Engineer: The target is a hemerythrin-like domain-containing protein from Terasakiella.

Target sequence: MFIELTPEYMLGIEAIDEQHLKICEWINTLHDHSQKDLNPNKITETLNNLAEYTQKHFSYEEKIMFKYKLPGLAEHIKQHREFFIILEAMMDEYLMLEEEEAKPFTNRLLNFLQEWLLDHIMKEDMKIRDVMTD

Starting nanobody, numbered sequentially like the target: QVQLQESGGGLVQAGGSLRLSCAASGSISSFNVMGWYRQAPGKEREFVATITSRGSTKYADSVKGRFTISRDNAKNTVYLQMNSLKPEDTAVYYCAVGEGGGLRNPSRADYWGQGTQVTVSS

Predicted starting complex, target first:
Amino acid sequence: MFIELTPEYMLGIEAIDEQHLKICEWINTLHDHSQKDLNPNKITETLNNLAEYTQKHFSYEEKIMFKYKLPGLAEHIKQHREFFIILEAMMDEYLMLEEEEAKPFTNRLLNFLQEWLLDHIMKEDMKIRDVMTD
Amino acid sequence: QVQLQESGGGLVQAGGSLRLSCAASGSISSFNVMGWYRQAPGKEREFVATITSRGSTKYADSVKGRFTISRDNAKNTVYLQMNSLKPEDTAVYYCAVGEGGGLRNPSRADYWGQGTQVTVSS
């Protein structure tokens, strides 16, 4: 297991916590493919599924923040957009790699995904928890 | 099932131009590489140009500056504008799609078209 959300990352909001755990499942699947056979079609398929699910998750967070008029919505949207700019550039770079470049690159990609997700949850998504508790 | 259909081939005099098109039918991952290869009689199929779904391109040295690859993602169609054609460009041109990237190697193609003949006369 490459990434695991320990209890301090849980917001206590079931839908958001489940979505964060699902994103971690996709990252762990990507890690497994990168360590076992490094099959490029499985890597790109997993990346596409991860990106698609993460977009749905970001839209859900933004919808909740808008619905409950939570502060910091504009900054949250900006961070989600910046994430996808970086992710899409890395995915495009992956498509252009030669075979020997693939493993070092997927390691960099996995580190980016882990660091970004954990940092974003602790710094930004926890603000949702703080406002939503009665 | 994905099918690729090339069009735009034909006979042209040296120095002329042709534009090839290749439309993909069926379900293709939105994250992919499309490209063109060519095969002259008695030779191995060789890389010509590729373009990623985000628009990044690569070209074989023999065609740089003369050929331009482009794509329309909404139509799942890739194009090859071929200018300043030479007799050595004579070949069957094949469209390919690779959902795992690395299309400079033809073994990485997941789908191939039937090919379209380009003949450049002197």

Analyst: All structures and changes in binding here are computed, not measured.

Engineer: Does a variant with the binder edits R54→K, E99→Q and G101→P bind more tightly or more loosely than the start?

Analyst: More tightly, by prediction, so all three carry forward. In CDR3, G101 only grazed the target, whereas P101 rests against its P40, Y94 and L97 and may stiffen the loop. Q99 keeps the backbone hydrogen bond to target T44. In CDR2, K54 forms a salt bridge with target E88, while binder K58 and R104 now pair with target E98. No single edit can take the credit.

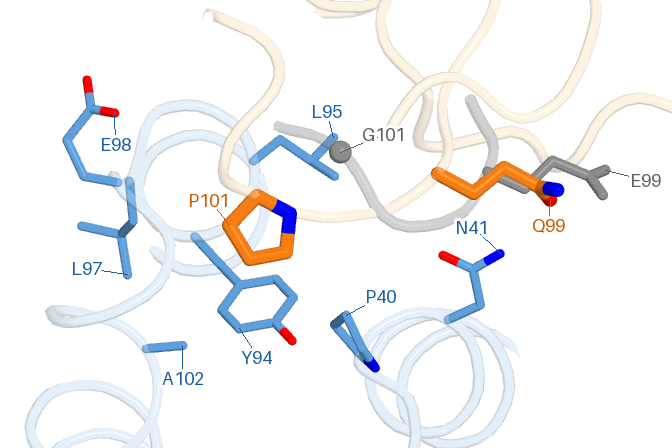
G101→P and E99→Q near target P40, N41, Y94 and L97, with old side chains gray, new ones orange and target residues blue. Here and below, any dashes link polar atoms that lie close in one sampled model; only those that persist from model to model count as bonds in the text.

Engineer: How is binding affected by S56→P, G102→I and R108→K?

Analyst: Very negatively in the prediction, which finds no reliable placement for the binder. Previously, S56 hydrogen-bonded to target D92, G102 paired backbones with target L97, and R108 formed a salt bridge with target E99. Proline lacks serine's hydroxyl and isoleucine restricts the backbone, but the cause is uncertain.

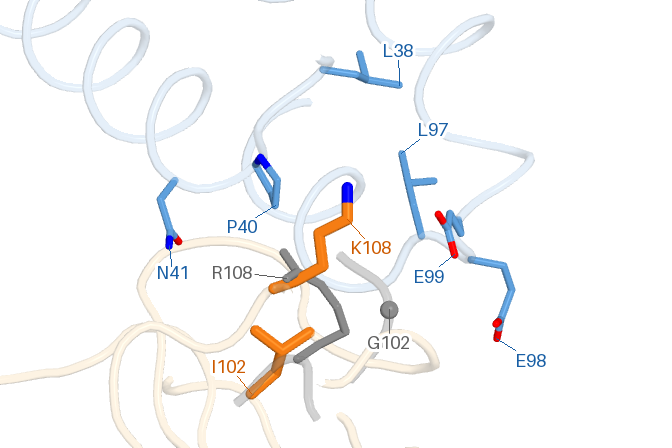
R108→K and G102→I near target P40, L97, E98 and E99.

Engineer: With P101→Y and R108→Q, would the binder hold on more firmly?

Analyst: No, it is predicted to hold far less firmly. Y101 keeps proline's partners and also reaches target E99 and A102. Neutral Q108, however, loses the salt bridge to target E99 and only brushes target P40. Either the lost charge or the lost rigidity could matter.

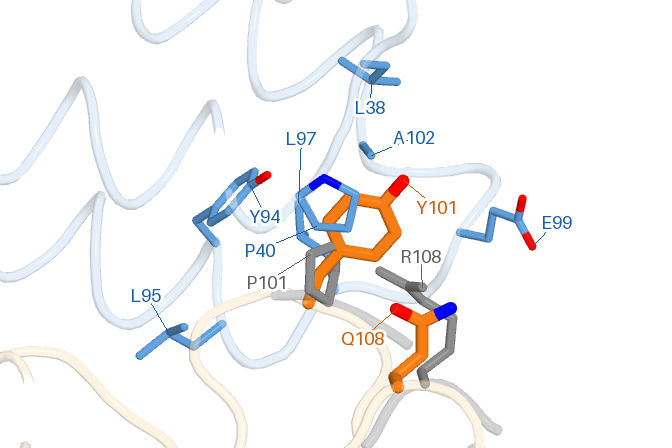
P101→Y and R108→Q near target P40, Y94, L97 and E99.

Engineer: Suppose we swap in T50→Y. Is that an upgrade?

Analyst: Yes, a predicted upgrade, and it joins the best design so far. T50 in CDR2 made no lasting contact. Tyrosine lies against target M96 and hydrogen-bonds to its backbone, so the gain probably comes from spanning a gap that threonine could not.

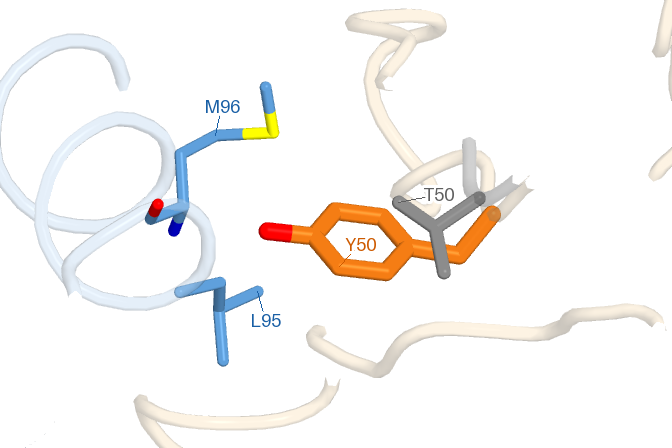
T50→Y beside target L95 and M96.

Engineer: What consequence do F31→L and K54→R have?

Analyst: Modelled binding becomes stronger, and both are kept. In CDR1, F31 touched target N48, E88 and M91, whereas L31 sits against T44, M91 and L95, a more hydrophobic patch that should suit leucine. The restored R54 makes the same contacts as lysine, including the salt bridge to target E88. That hints at leucine as the cause, without isolating it.

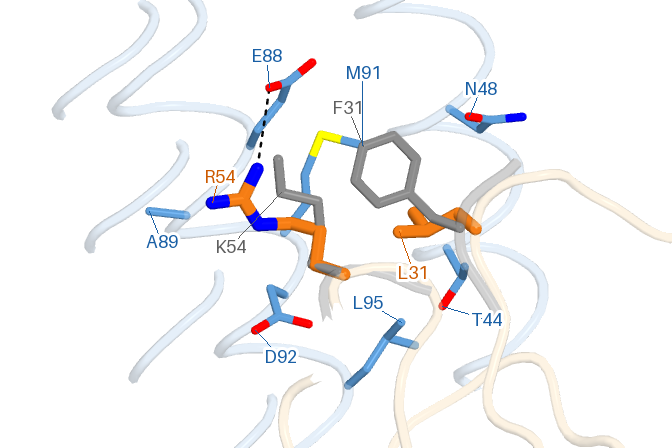
F31→L and K54→R near target T44, E88, M91, D92 and L95.

Engineer: Do S30→R and R54→W push affinity up or down?

Analyst: Neither direction, the predictions suggest, so they are left out. W54 gives up the salt bridge to target E88 but spreads onto its M91 and L95. R30 in CDR1 takes over that bridge, while binder L31 loses target L95. Gains and losses may cancel.

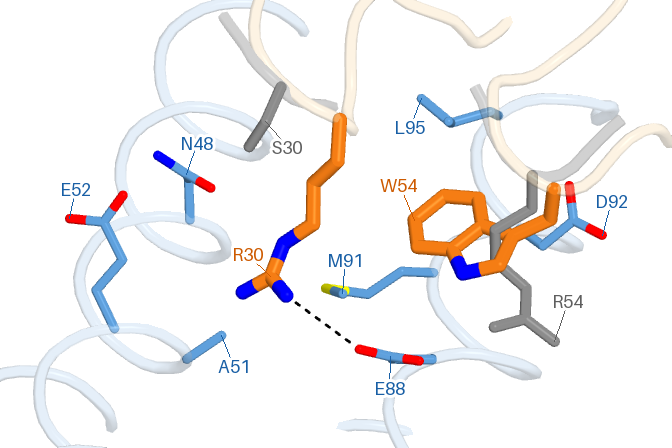
R54→W and S30→R near target N48, E88, M91, D92 and L95.

Engineer: Does S30→R alone bind more tightly than the best design so far, or more loosely?

Analyst: Neither; it is expected to bind about as well, so S30 stays. Serine scarcely reached target N48, whereas arginine hydrogen-bonds to it and pairs with target E88. Binder L31 again loses target L95, which may offset those polar contacts.

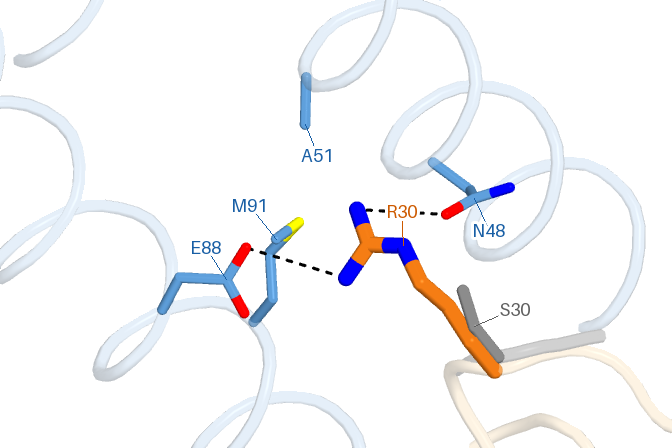
S30→R near target N48, E88 and M91.

Engineer: How does D110→G affect binding?

Analyst: Negatively, with a large predicted loss. D110 in CDR3 hydrogen-bonded to target N41, and glycine makes no stable contact. That bond may be an anchor, though aspartate could also help hold the loop's shape.

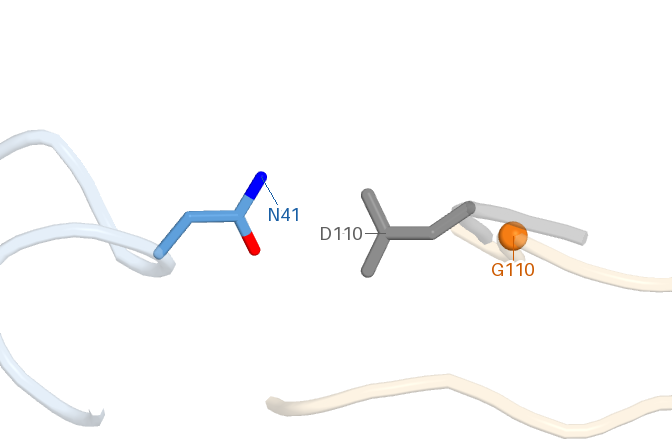
D110→G beside target N41.

Engineer: Would T52→H and Q99→I give a firmer hold?

Analyst: No, a less firm one, as computed. H52 in CDR2 still touches target D92, L95 and M96 but loses threonine's hydrogen bond to D92. I99 keeps the backbone bond to target T44 and adds contact with N41. Binder Y50 loses its hydrogen bond and L31 some packing, perhaps because the larger histidine shifts the fit.

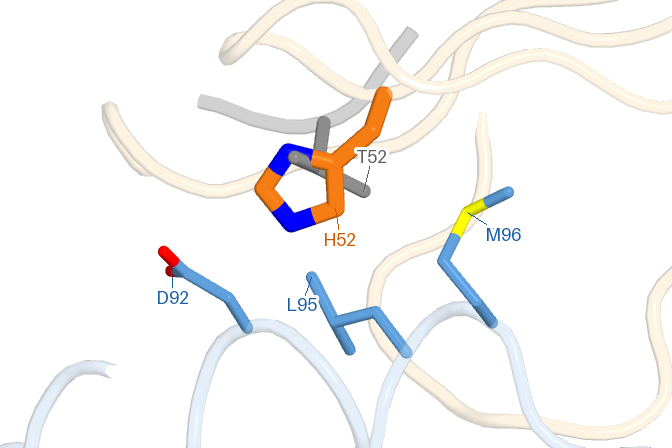
T52→H near target D92, L95 and M96.

Engineer: Is R54→S an upgrade?

Analyst: No, a predicted downgrade. Serine hydrogen-bonds to target D92 but gives up arginine's packing and its salt bridge to target E88. Here, the new bond apparently does not repay the loss.

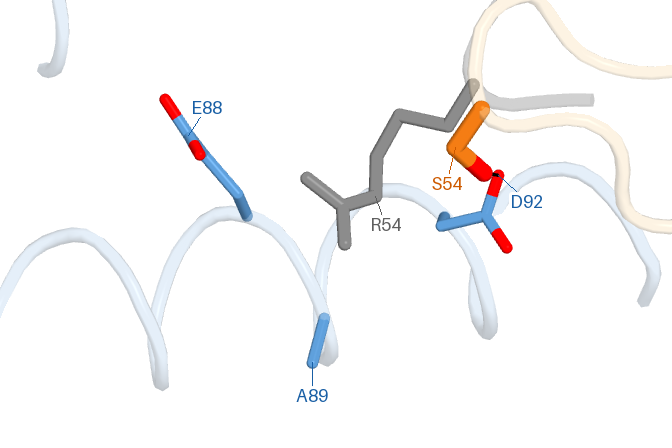
R54→S near target E88, A89 and D92.

Engineer: What do P101→Q and G102→I do to binding?

Analyst: Predicted binding becomes much weaker, with no trustworthy docked structure. The edits replace both the proline that nestled against target P40, Y94 and L97 and the glycine that bonded to L97's backbone. The loop may depend on their unusual backbone geometry.

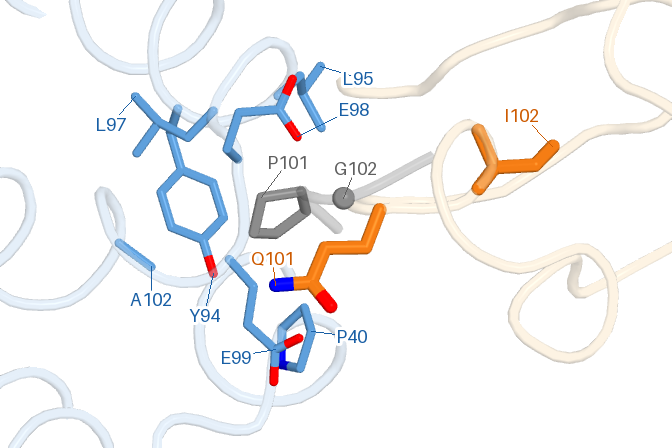
P101→Q and G102→I near target P40, Y94, L97 and E98.

Engineer: Do S30→R, L31→F and R104→Y move affinity up or down?

Analyst: Far down, in the prediction. Neither R30 nor F31 keeps hold of the target, and Y104 in CDR3 loses arginine's salt bridge to target E98. Binder Q99 and P101 also let go of target T44 and L97, respectively. R30 and F31 were each tolerated earlier, so suspicion falls on Y104 or the combination.

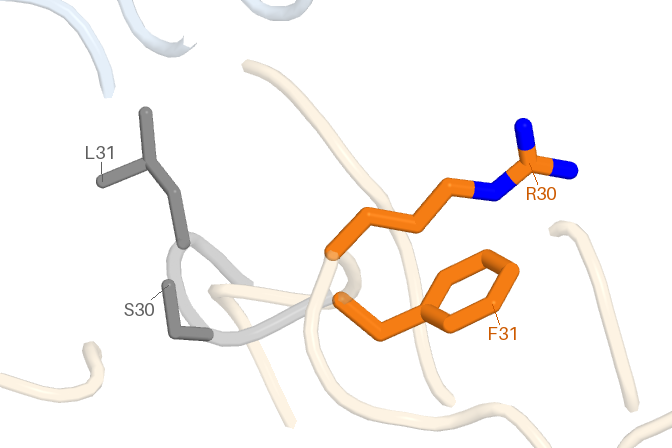
L31→F and S30→R, with the old binder laid onto the new pose and no target residue close enough to draw.

Engineer: Is binding tighter or looser with R54→G and Q99→N?

Analyst: Neither; it is predicted to be about the same, and the edits are not kept. N99 retains the backbone bond to target T44. G54 loses the salt bridge to target E88 but bonds to target D92 through its backbone. Arginine is therefore replaceable in this pairing, though the contacts don't explain why glycine fares better than serine did.

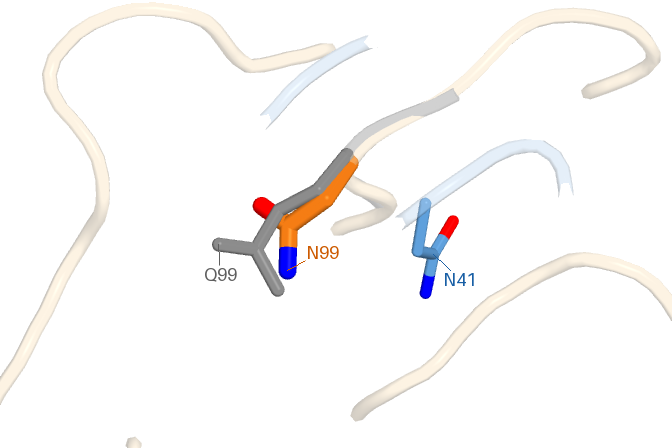
Q99→N beside target N41.

Engineer: How is binding affected by T52→S?

Analyst: Negatively, according to the prediction. Serine keeps the hydrogen bond to target D92 and contact with M96, but no longer presses against D92 or L95. Binder L31 also loses target M91. Given the histidine variant too, this spot seems to favor both threonine's hydroxyl and its methyl group.

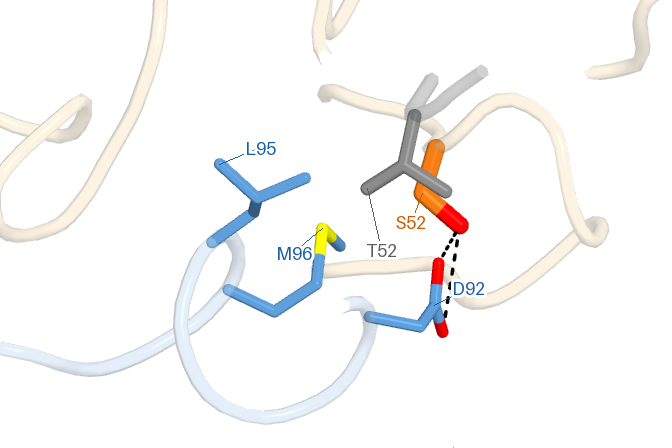
T52→S near target D92, L95 and M96.

Engineer: Would the binder grip more firmly with P101→I?

Analyst: No, its modelled grip is far weaker. Isoleucine keeps proline's partners and adds target L95 and E99, so lost contacts are not the explanation. Tyrosine and glutamine also appeared in much poorer variants, suggesting that proline's compact ring and constrained backbone matter more than extra reach.

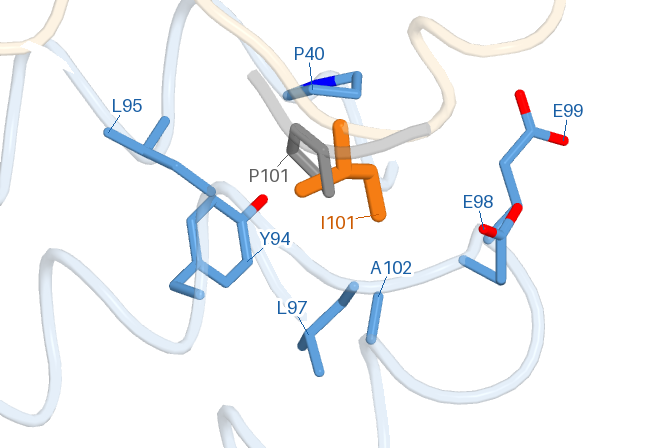
P101→I near target P40, Y94, L95, L97 and E99.

Engineer: Suppose we swap in L31→Y, G102→N and R104→K. Is that an upgrade?

Analyst: No, a large predicted downgrade. Y31 leaves the patch leucine occupied, and N102 loses the backbone bond to target L97, although K104 still pairs with target E98. Every variant replacing G102 fares badly, which suggests glycine is needed, but each carries other edits.

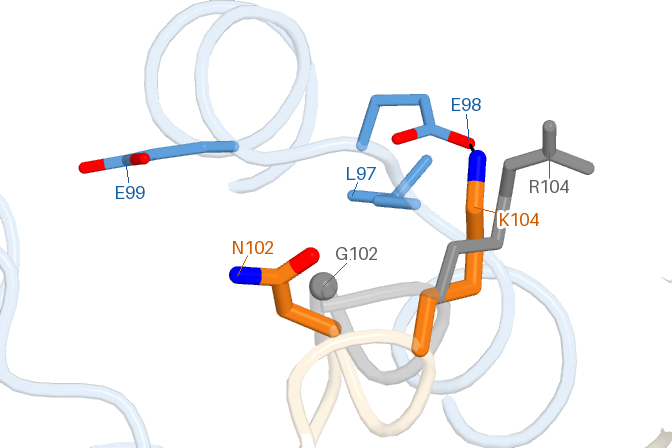
G102→N and R104→K near target L97, E98 and E99.

Engineer: Which design is best overall?

Analyst: The one carrying F31→L, T50→Y, E99→Q and G101→P, with position 54 back at arginine. It is predicted to bind far better than the start, with a confidently modelled interface.

Final sequence: QVQLQESGGGLVQAGGSLRLSCAASGSISSLNVMGWYRQAPGKEREFVAYITSRGSTKYADSVKGRFTISRDNAKNTVYLQMNSLKPEDTAVYYCAVGQGPGLRNPSRADYWGQGTQVTVSS

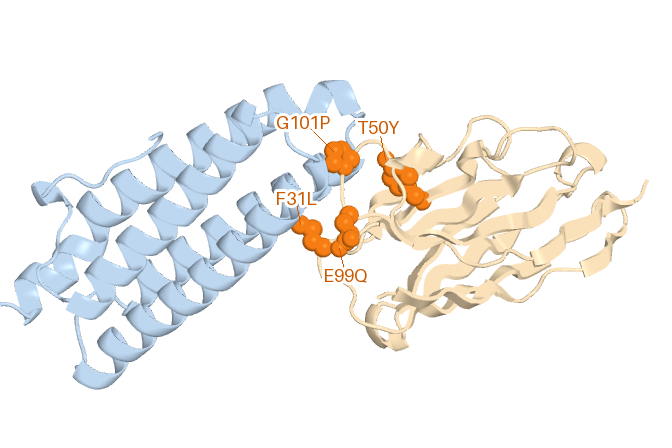
The final complex, with the target pale blue, the binder pale orange and side chains that differ from the start as orange spheres.

Engineer: What does this target want from a binder?

Analyst: The predictions favor close packing on its hydrophobic residues, supported by polar contacts. Binder L31 covers target M91 and L95, Y50 reaches target M96, and T52 combines packing with a hydrogen bond to target D92, which binder S56 also bonds to. In CDR3, they favor proline at 101 against target P40, Y94 and L97, probably glycine at 102, and aspartate at 110 facing target N41.

Positive side chains at binder 54, 58, 104 and 108 complement the target's E88, E98 and E99, although 54 tolerates some alternatives. Binder 99 bonds through its backbone and seems less demanding.

The predictions argue against larger residues at 101 or 102, glycine at 110, serine at 54, and shrinking or enlarging T52. Extra contacts alone, as with R30 or I101, bring no predicted gain.